Biochemist: A lysine projects from a helix of the divalent-cation tolerance protein CutA, amid a patch of other basic residues. That patch is the target site for an 82-residue minibinder.

The target sequence is: MRYLVVFITCSNTKEADKIAQTLLKLKLTACANLIPEIKSVYWWQGKIENSSETMMILKTKTSLLSKLIKEVKKLHSYSVPEIIALPITKGNPDYLKWINESVRA

The starting binder is: GERYLYFNTDNPEFMDDAEELLIEALYKLVPDNMSLEEADEYLKELKKQLKEFLKKYEGQTLSESEAYNIIADFVKEFLKSQ

Co-folded model of the target and the binder:
Amino acid sequence: MRYLVVFITCSNTKEADKIAQTLLKLKLTACANLIPEIKSVYWWQGKIENSSETMMILKTKTSLLSKLIKEVKKLHSYSVPEIIALPITKGNPDYLKWINESVRA
Amino acid sequence: GERYLYFNTDNPEFMDDAEELLIEALYKLVPDNMSLEEADEYLKELKKQLKEFLKKYEGQTLSESEAYNIIADFVKEFLKSQ
């Protein structure tokens, strides 16, 4: 069984909450943590830009990532949304089991 | 590196791992606009057929990449027949 932490950056907390609620209802994620205000500093059109954004931290299984990405793209306001995943190499076994039980089989 | 799977269709842990590869392959191969209900129906049918399909590899040790490719090909053939 393989688990992932997924990071998604949204333009605002309302968008992030809508995406989180949809993914939870579809059982594509077990848990979404929202960080309502982050400072983003990035290259855009040859200049360094700043914005205030919302960070989402999701937990799911590797098998669901492709569907998760597709569903997020349908809802996300950005044309190229930041959706990246890291493997959970180790963790509390009870928590990891709970992830498996909380998402699509 | 890469994880290896010993194919044993009577081992529940192996079948759980194989089912996860099946799910991953299905969601990569279906059209973006397929409904979750339709995907669930395909997955239900694929899970019924998976054990018998895997028996021809019984006793083999394959890399996870090879196991994924074998299962992805099985999913591709199933989808062609739909």

How do they meet?

Structural biologist: All the structures and mutation effects here come from computational prediction, not measurement. That lysine, target K70, forms a salt bridge with binder loop residue D32. The binder's first helix lies across target S63 and L64, while binder E20, D40 and E64 pair with target K61, R104 and R2, respectively.

Biochemist: Taking that as the current lead, what do M34L and K47E do?

Structural biologist: The variant scores far below it. Binder M34, in the loop, only grazes target K67, and K47, in helix 2, only grazes target A105. Such light contacts don't explain the drop, and the variant has no reliable placement to inspect.

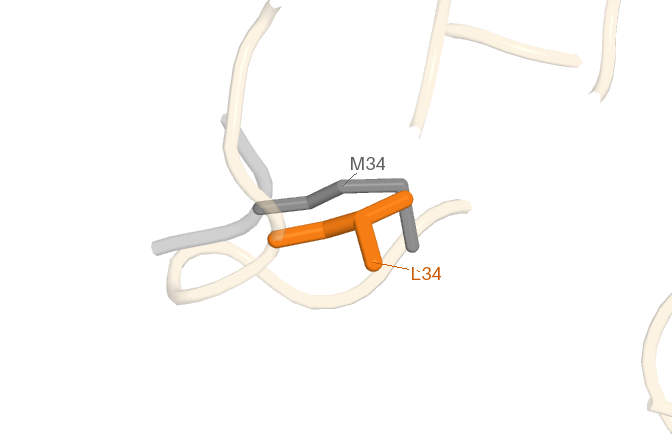
M34L is overlaid on the earlier pose, with the old side chain gray and the new one orange; target residues, blue in close-ups, are too distant to appear. These views use one predicted model apiece and draw its polar contacts as dashes; a bond that most other predictions lack is treated as absent in the text.

Biochemist: What about D17H with E24L?

Structural biologist: The modelled interaction gets much weaker. In the binder's first helix, D17 hydrogen-bonds to the backbone of target M1, and E24 rests against target S63. Removing acids beside a basic surface may be costly, but the new arrangement is uncertain and neither mutation can be singled out.

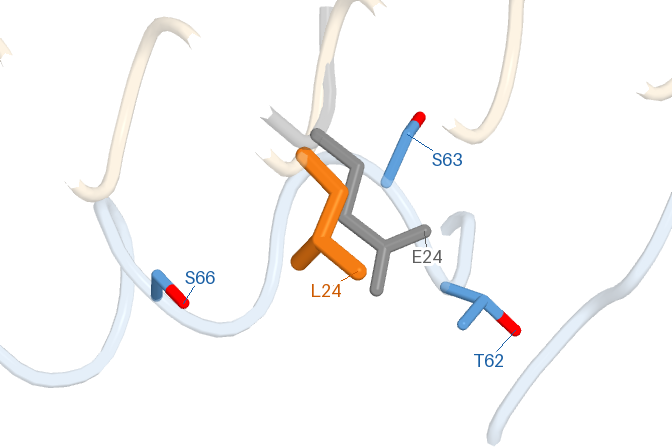
E24L is shown with target T62, S63 and S66.

Biochemist: And Y27Q alone?

Structural biologist: It is predicted to be very damaging. Binder Y27, in helix 1, lies against target L64 and K67, hydrogen-bonds to R104, and reaches K70 through its own backbone. Glutamine can form hydrogen bonds but lacks the broad ring, which may be why the binder no longer docks convincingly.

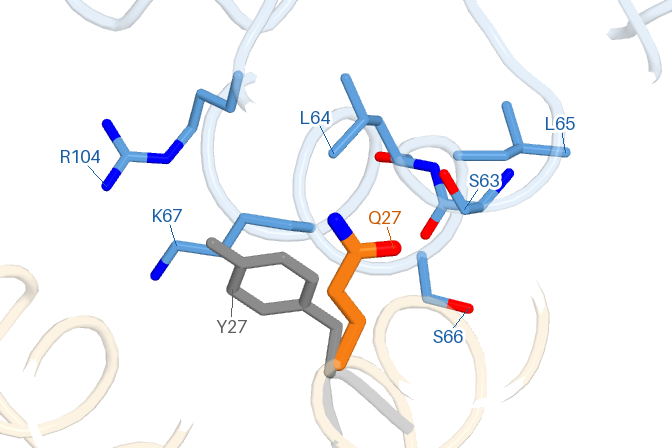
Y27Q is overlaid on the earlier pose near target L64, K67 and R104.

Biochemist: How does Y27D fare?

Structural biologist: It also scores far below the current lead, with no dependable binding geometry. An acid might seem suited to target K67 and R104, but its charge apparently cannot replace the tyrosine's reach and packing surface.

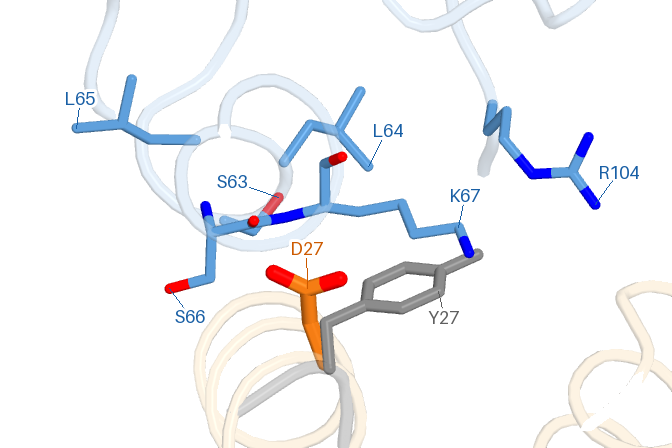
Y27D is overlaid on the earlier pose beside target L64, K67 and R104.

Biochemist: What happens with L36Y?

Structural biologist: It is predicted to be harmful, though less severely. Binder L36, in helix 2, nestles against target L26, K67 and R104. Lysine and arginine have hydrocarbon stems that suit an aliphatic neighbour. Tyrosine may be too bulky here, although its placement is unresolved.

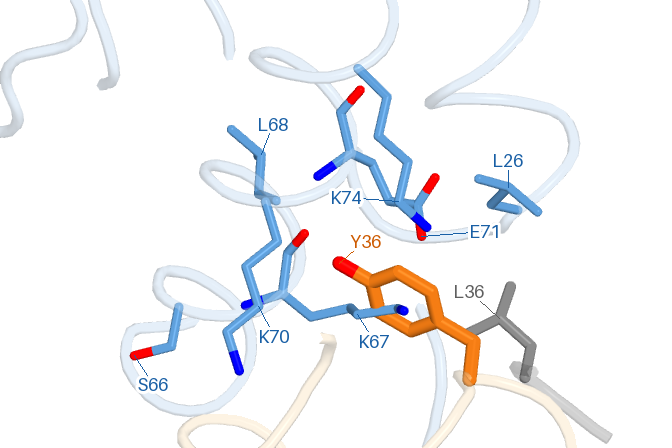
L36Y is overlaid on the earlier pose near target L26, K67 and E71.

Biochemist: And E20D together with K28A?

Structural biologist: That variant scores far below the current lead. In helix 1, binder E20 touches target M1 and K61, salt-bridges to K61 and hydrogen-bonds to S63, whereas K28 merely brushes target S66 and K70. No clear complex emerges. The shorter aspartate may fail to reach its partners, but K28A could contribute.

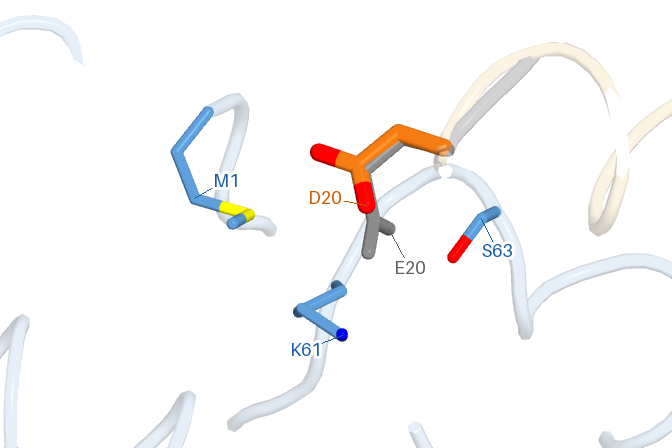
E20D is overlaid on the earlier pose with target M1, K61 and S63.

Biochemist: What does E20A do by itself?

Structural biologist: The modelled interaction becomes much weaker, and the binder's position uncertain. Alanine can supply neither the salt bridge to target K61 nor the side-chain hydrogen bond to S63, which suggests that this glutamate is an anchor.

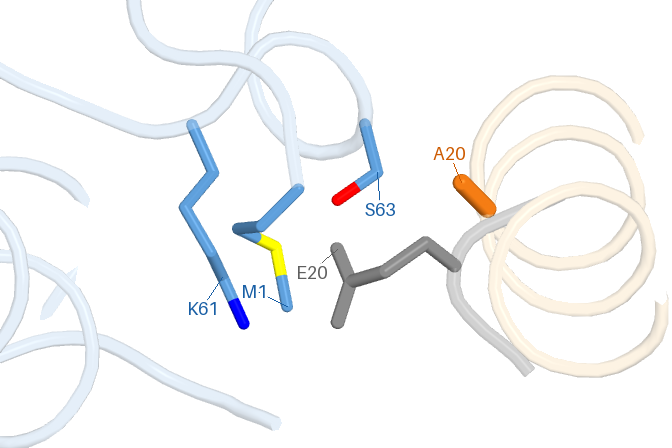
E20A is shown with target M1, K61 and S63.

Biochemist: How about I23W?

Structural biologist: It is predicted to be very harmful. Binder I23, in helix 1, sits against target S63. A large, rigid indole may not fit there, though the prediction is too unsettled to reveal a specific clash.

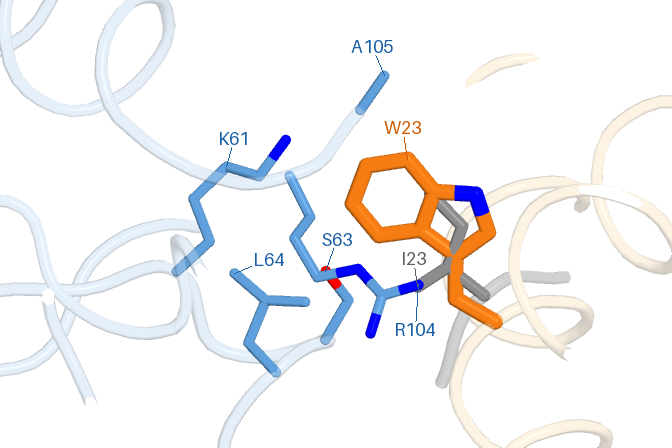
I23W is shown among target K61, S63, L64, R104 and A105.

Biochemist: What comes of R3E with L36V?

Structural biologist: This variant scores above the starting design and becomes the current lead. Binder R3, in a loop, sits near the similarly charged target R2, and glutamate turns that repulsion into a salt bridge. Binder V36 keeps touching target K67 and R104 but loses L26. Elsewhere, the binder's M34 backbone gains a hydrogen bond to K67, while Y27 loses its bond to R104. The charge reversal is a plausible cause, but neither mutation is tested alone.

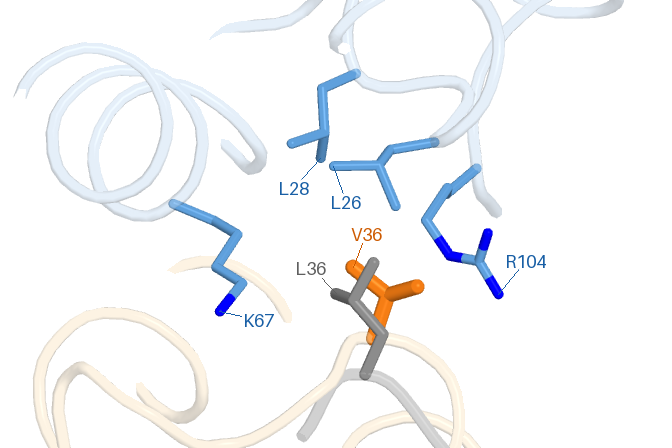
L36V is shown with target L26, L28, K67 and R104.

Biochemist: On that background, what do Y27Q and D32Q do?

Structural biologist: The pair is predicted to be highly damaging. It removes both the ring lying against target L64 and K67 and the loop charge paired with target K70, leaving no trustworthy pose. Since Y27Q alone is so harmful in the starting design, this says little about binder D32.

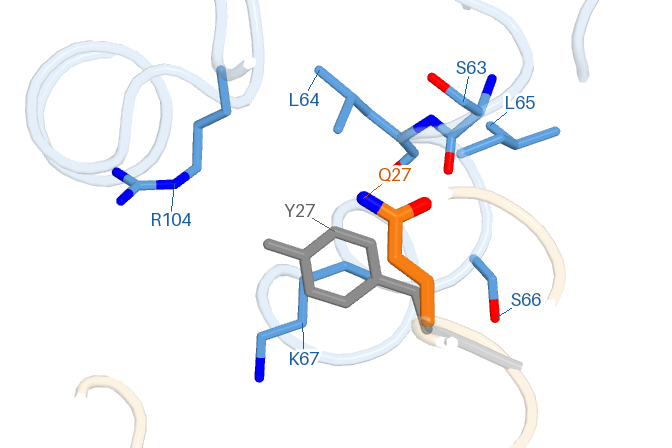
Y27Q is overlaid on the earlier pose alongside target S63, L64 and K67.

Biochemist: And E19R?

Structural biologist: The modelled interaction gets stronger, so the mutation is carried forward. Neither glutamate nor arginine at this helix 1 position makes a lasting contact with the target, so the contacts don't explain the gain.

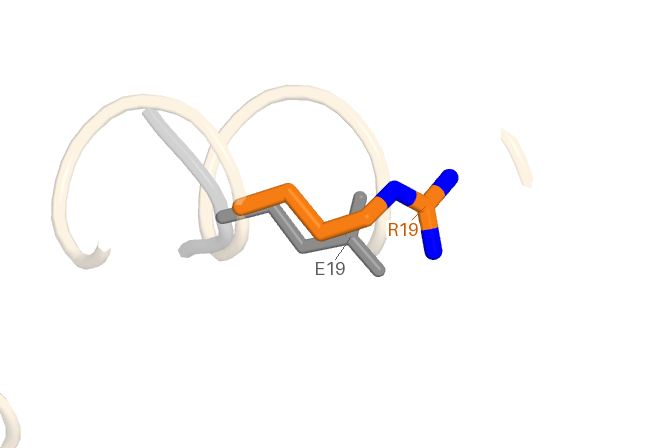
E19R is shown with no target residue near enough to draw.

Biochemist: What about D16E?

Structural biologist: It is predicted to be harmless, scoring about level with the current lead, and is not kept. Binder D16, in helix 1, has no consistent target partner. The longer glutamate reaches target M1, but an added contact need not bring an advantage.

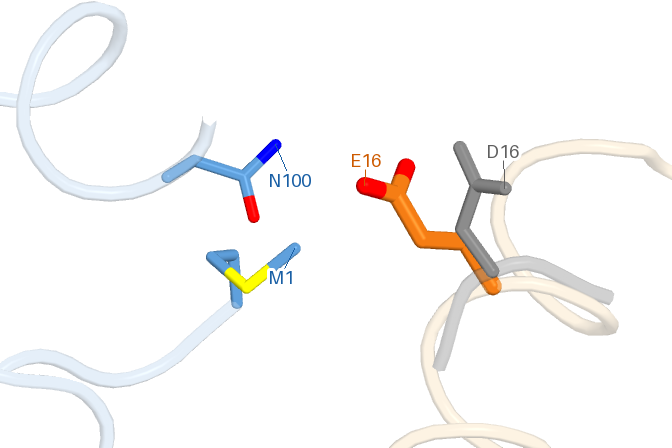
D16E is shown with target M1 and N100.

Biochemist: How do I23R and E66A fare together?

Structural biologist: They are predicted to be advantageous, and both join the current lead. Binder I23 by now touches target S63 and A105. Arginine lies against S63 and L64 and hydrogen-bonds to S63 and the backbones of R104 and A105. Unlike tryptophan, it has a flexible stem and a tip rich in hydrogen-bond donors, which may outweigh its closeness to positive target K61.

Meanwhile, the binder's K28 backbone gains a hydrogen bond to target K70, E20 loses its packing against K61, and binder K47 loses a bond to the A105 backbone. Binder position 66, in helix 3, makes no regular contact before or after, so arginine is the likelier contributor, though its effect isn't isolated.

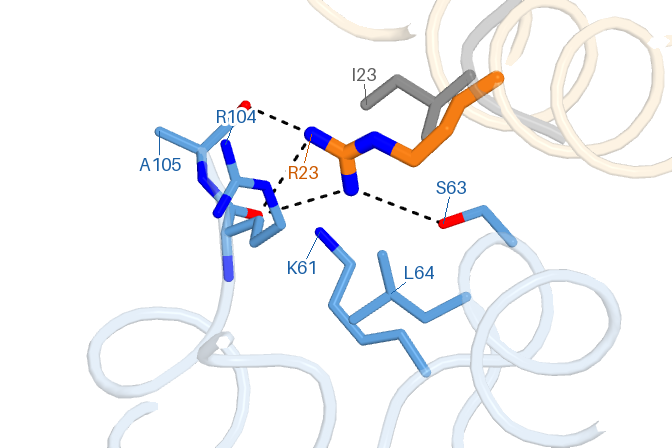
I23R is shown among target K61, S63, L64, R104 and A105.

Biochemist: What follows from R23K with E37I?

Structural biologist: The variant scores far below the current lead and cannot be placed reliably. Lysine retains the charge but lacks arginine's branched tip, so it may be unable to link target S63 with the R104 and A105 backbones. Binder E37, in helix 2, only skims R104, yet its replacement could matter too.

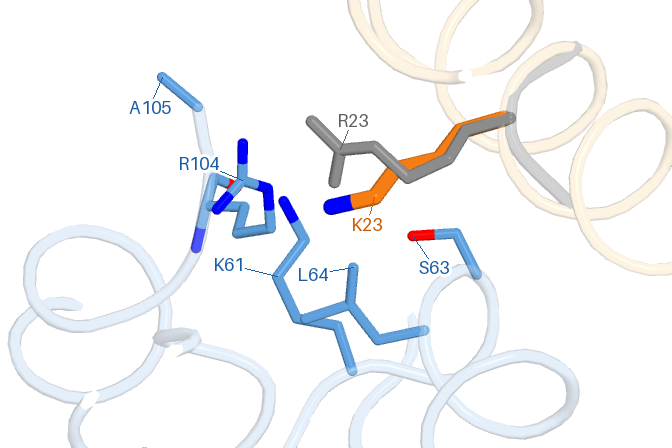
R23K is overlaid on the earlier pose near target S63, R104 and A105.

Biochemist: And E24R with Y27L?

Structural biologist: The modelled interaction weakens sharply, with no well-defined complex. Binder E24 rests on target S63, and arginine there brings positive charge toward a basic surface. Leucine at 27 is hydrophobic but lacks the flat ring that meets target L64 and K67. Either change, or both, could be responsible.

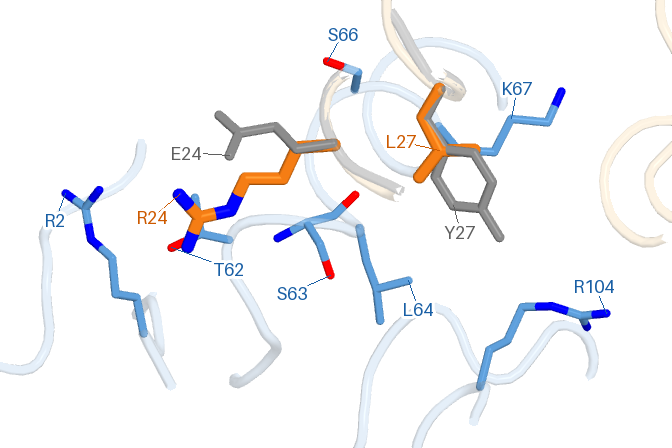
Y27L and E24R are overlaid on the earlier pose near target R2, S63, L64 and K67.

Biochemist: What does D40T do?

Structural biologist: It is predicted to be severely damaging. Binder D40, in helix 2, forms a salt bridge with target R104, which neutral threonine cannot maintain. The docking becomes doubtful, suggesting that this charge pair helps hold the helix against the target.

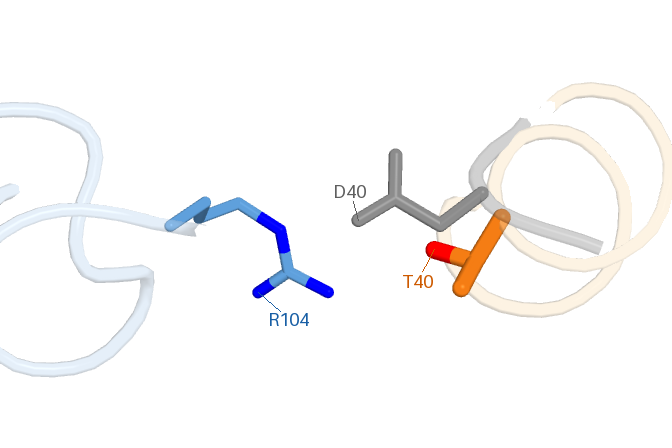
D40T is overlaid on the earlier pose beside target R104.

Biochemist: How about V30D and P31E?

Structural biologist: They are predicted to be tolerated, with essentially no change, and the current lead stays. In the binder loop, D30 retains valine's backbone hydrogen bond to target K70 and adds a salt bridge, while E31 loses proline's faint touch there. Binder N33 gains a hydrogen bond to target K67. However, binder D32 gives up its packing and salt bridge with K70, and K28 its backbone bond. The lysine seems simply to exchange one acidic partner for another.

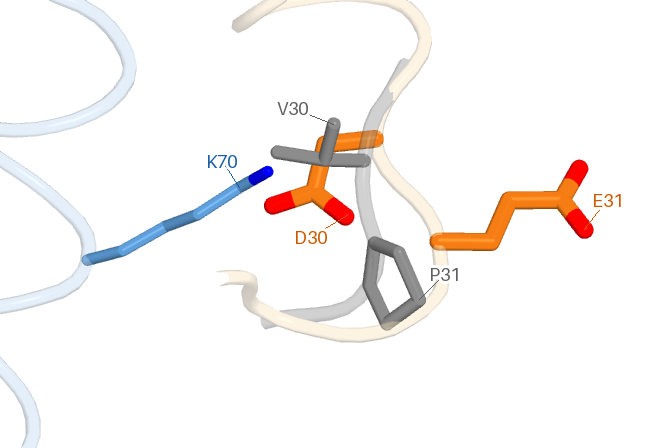
V30D and P31E are shown with target K70.

Biochemist: Which design comes out best overall?

Structural biologist: The one carrying R3E, E19R, I23R, L36V and E66A. It scores far above the start and has a confidently predicted interface.

Its sequence is: GEEYLYFNTDNPEFMDDARELLREALYKLVPDNMSVEEADEYLKELKKQLKEFLKKYEGQTLSESAAYNIIADFVKEFLKSQ

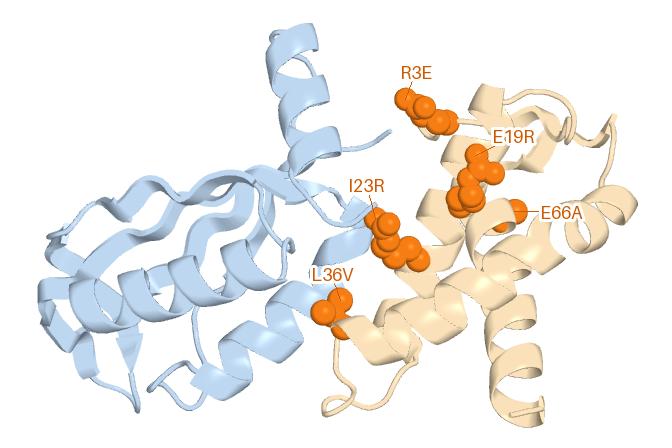
The final complex shows the target in pale blue and the binder in pale orange, with side chains that differ from the start as orange spheres.

Biochemist: So what does this target want from a binder?

Structural biologist: The predictions favor well-placed acids facing its basic residues. The clearest cases are binder E20 at target K61 and S63, and binder D40 at R104. Binder E3 and E64 also pair with target R2, and a loop acid meets K70, where adding more shows no benefit. Backbone hydrogen bonds from the end of helix 1 and the following loop engage target K67, K70 and K74.

Between these charges, they favor tyrosine at binder 27 against target L64 and K67, a modest aliphatic side chain at 36, and probably arginine at 23 to reach the target's terminal backbone. They argue against removing the ring at 27, putting bulky aromatics at 23 or 36, or neutralizing 20 or 40. Less certainly, because the evidence comes from paired mutations, they favor keeping binder D17, E24, M34 and K47, and avoiding even the conservative-looking E20D and R23K.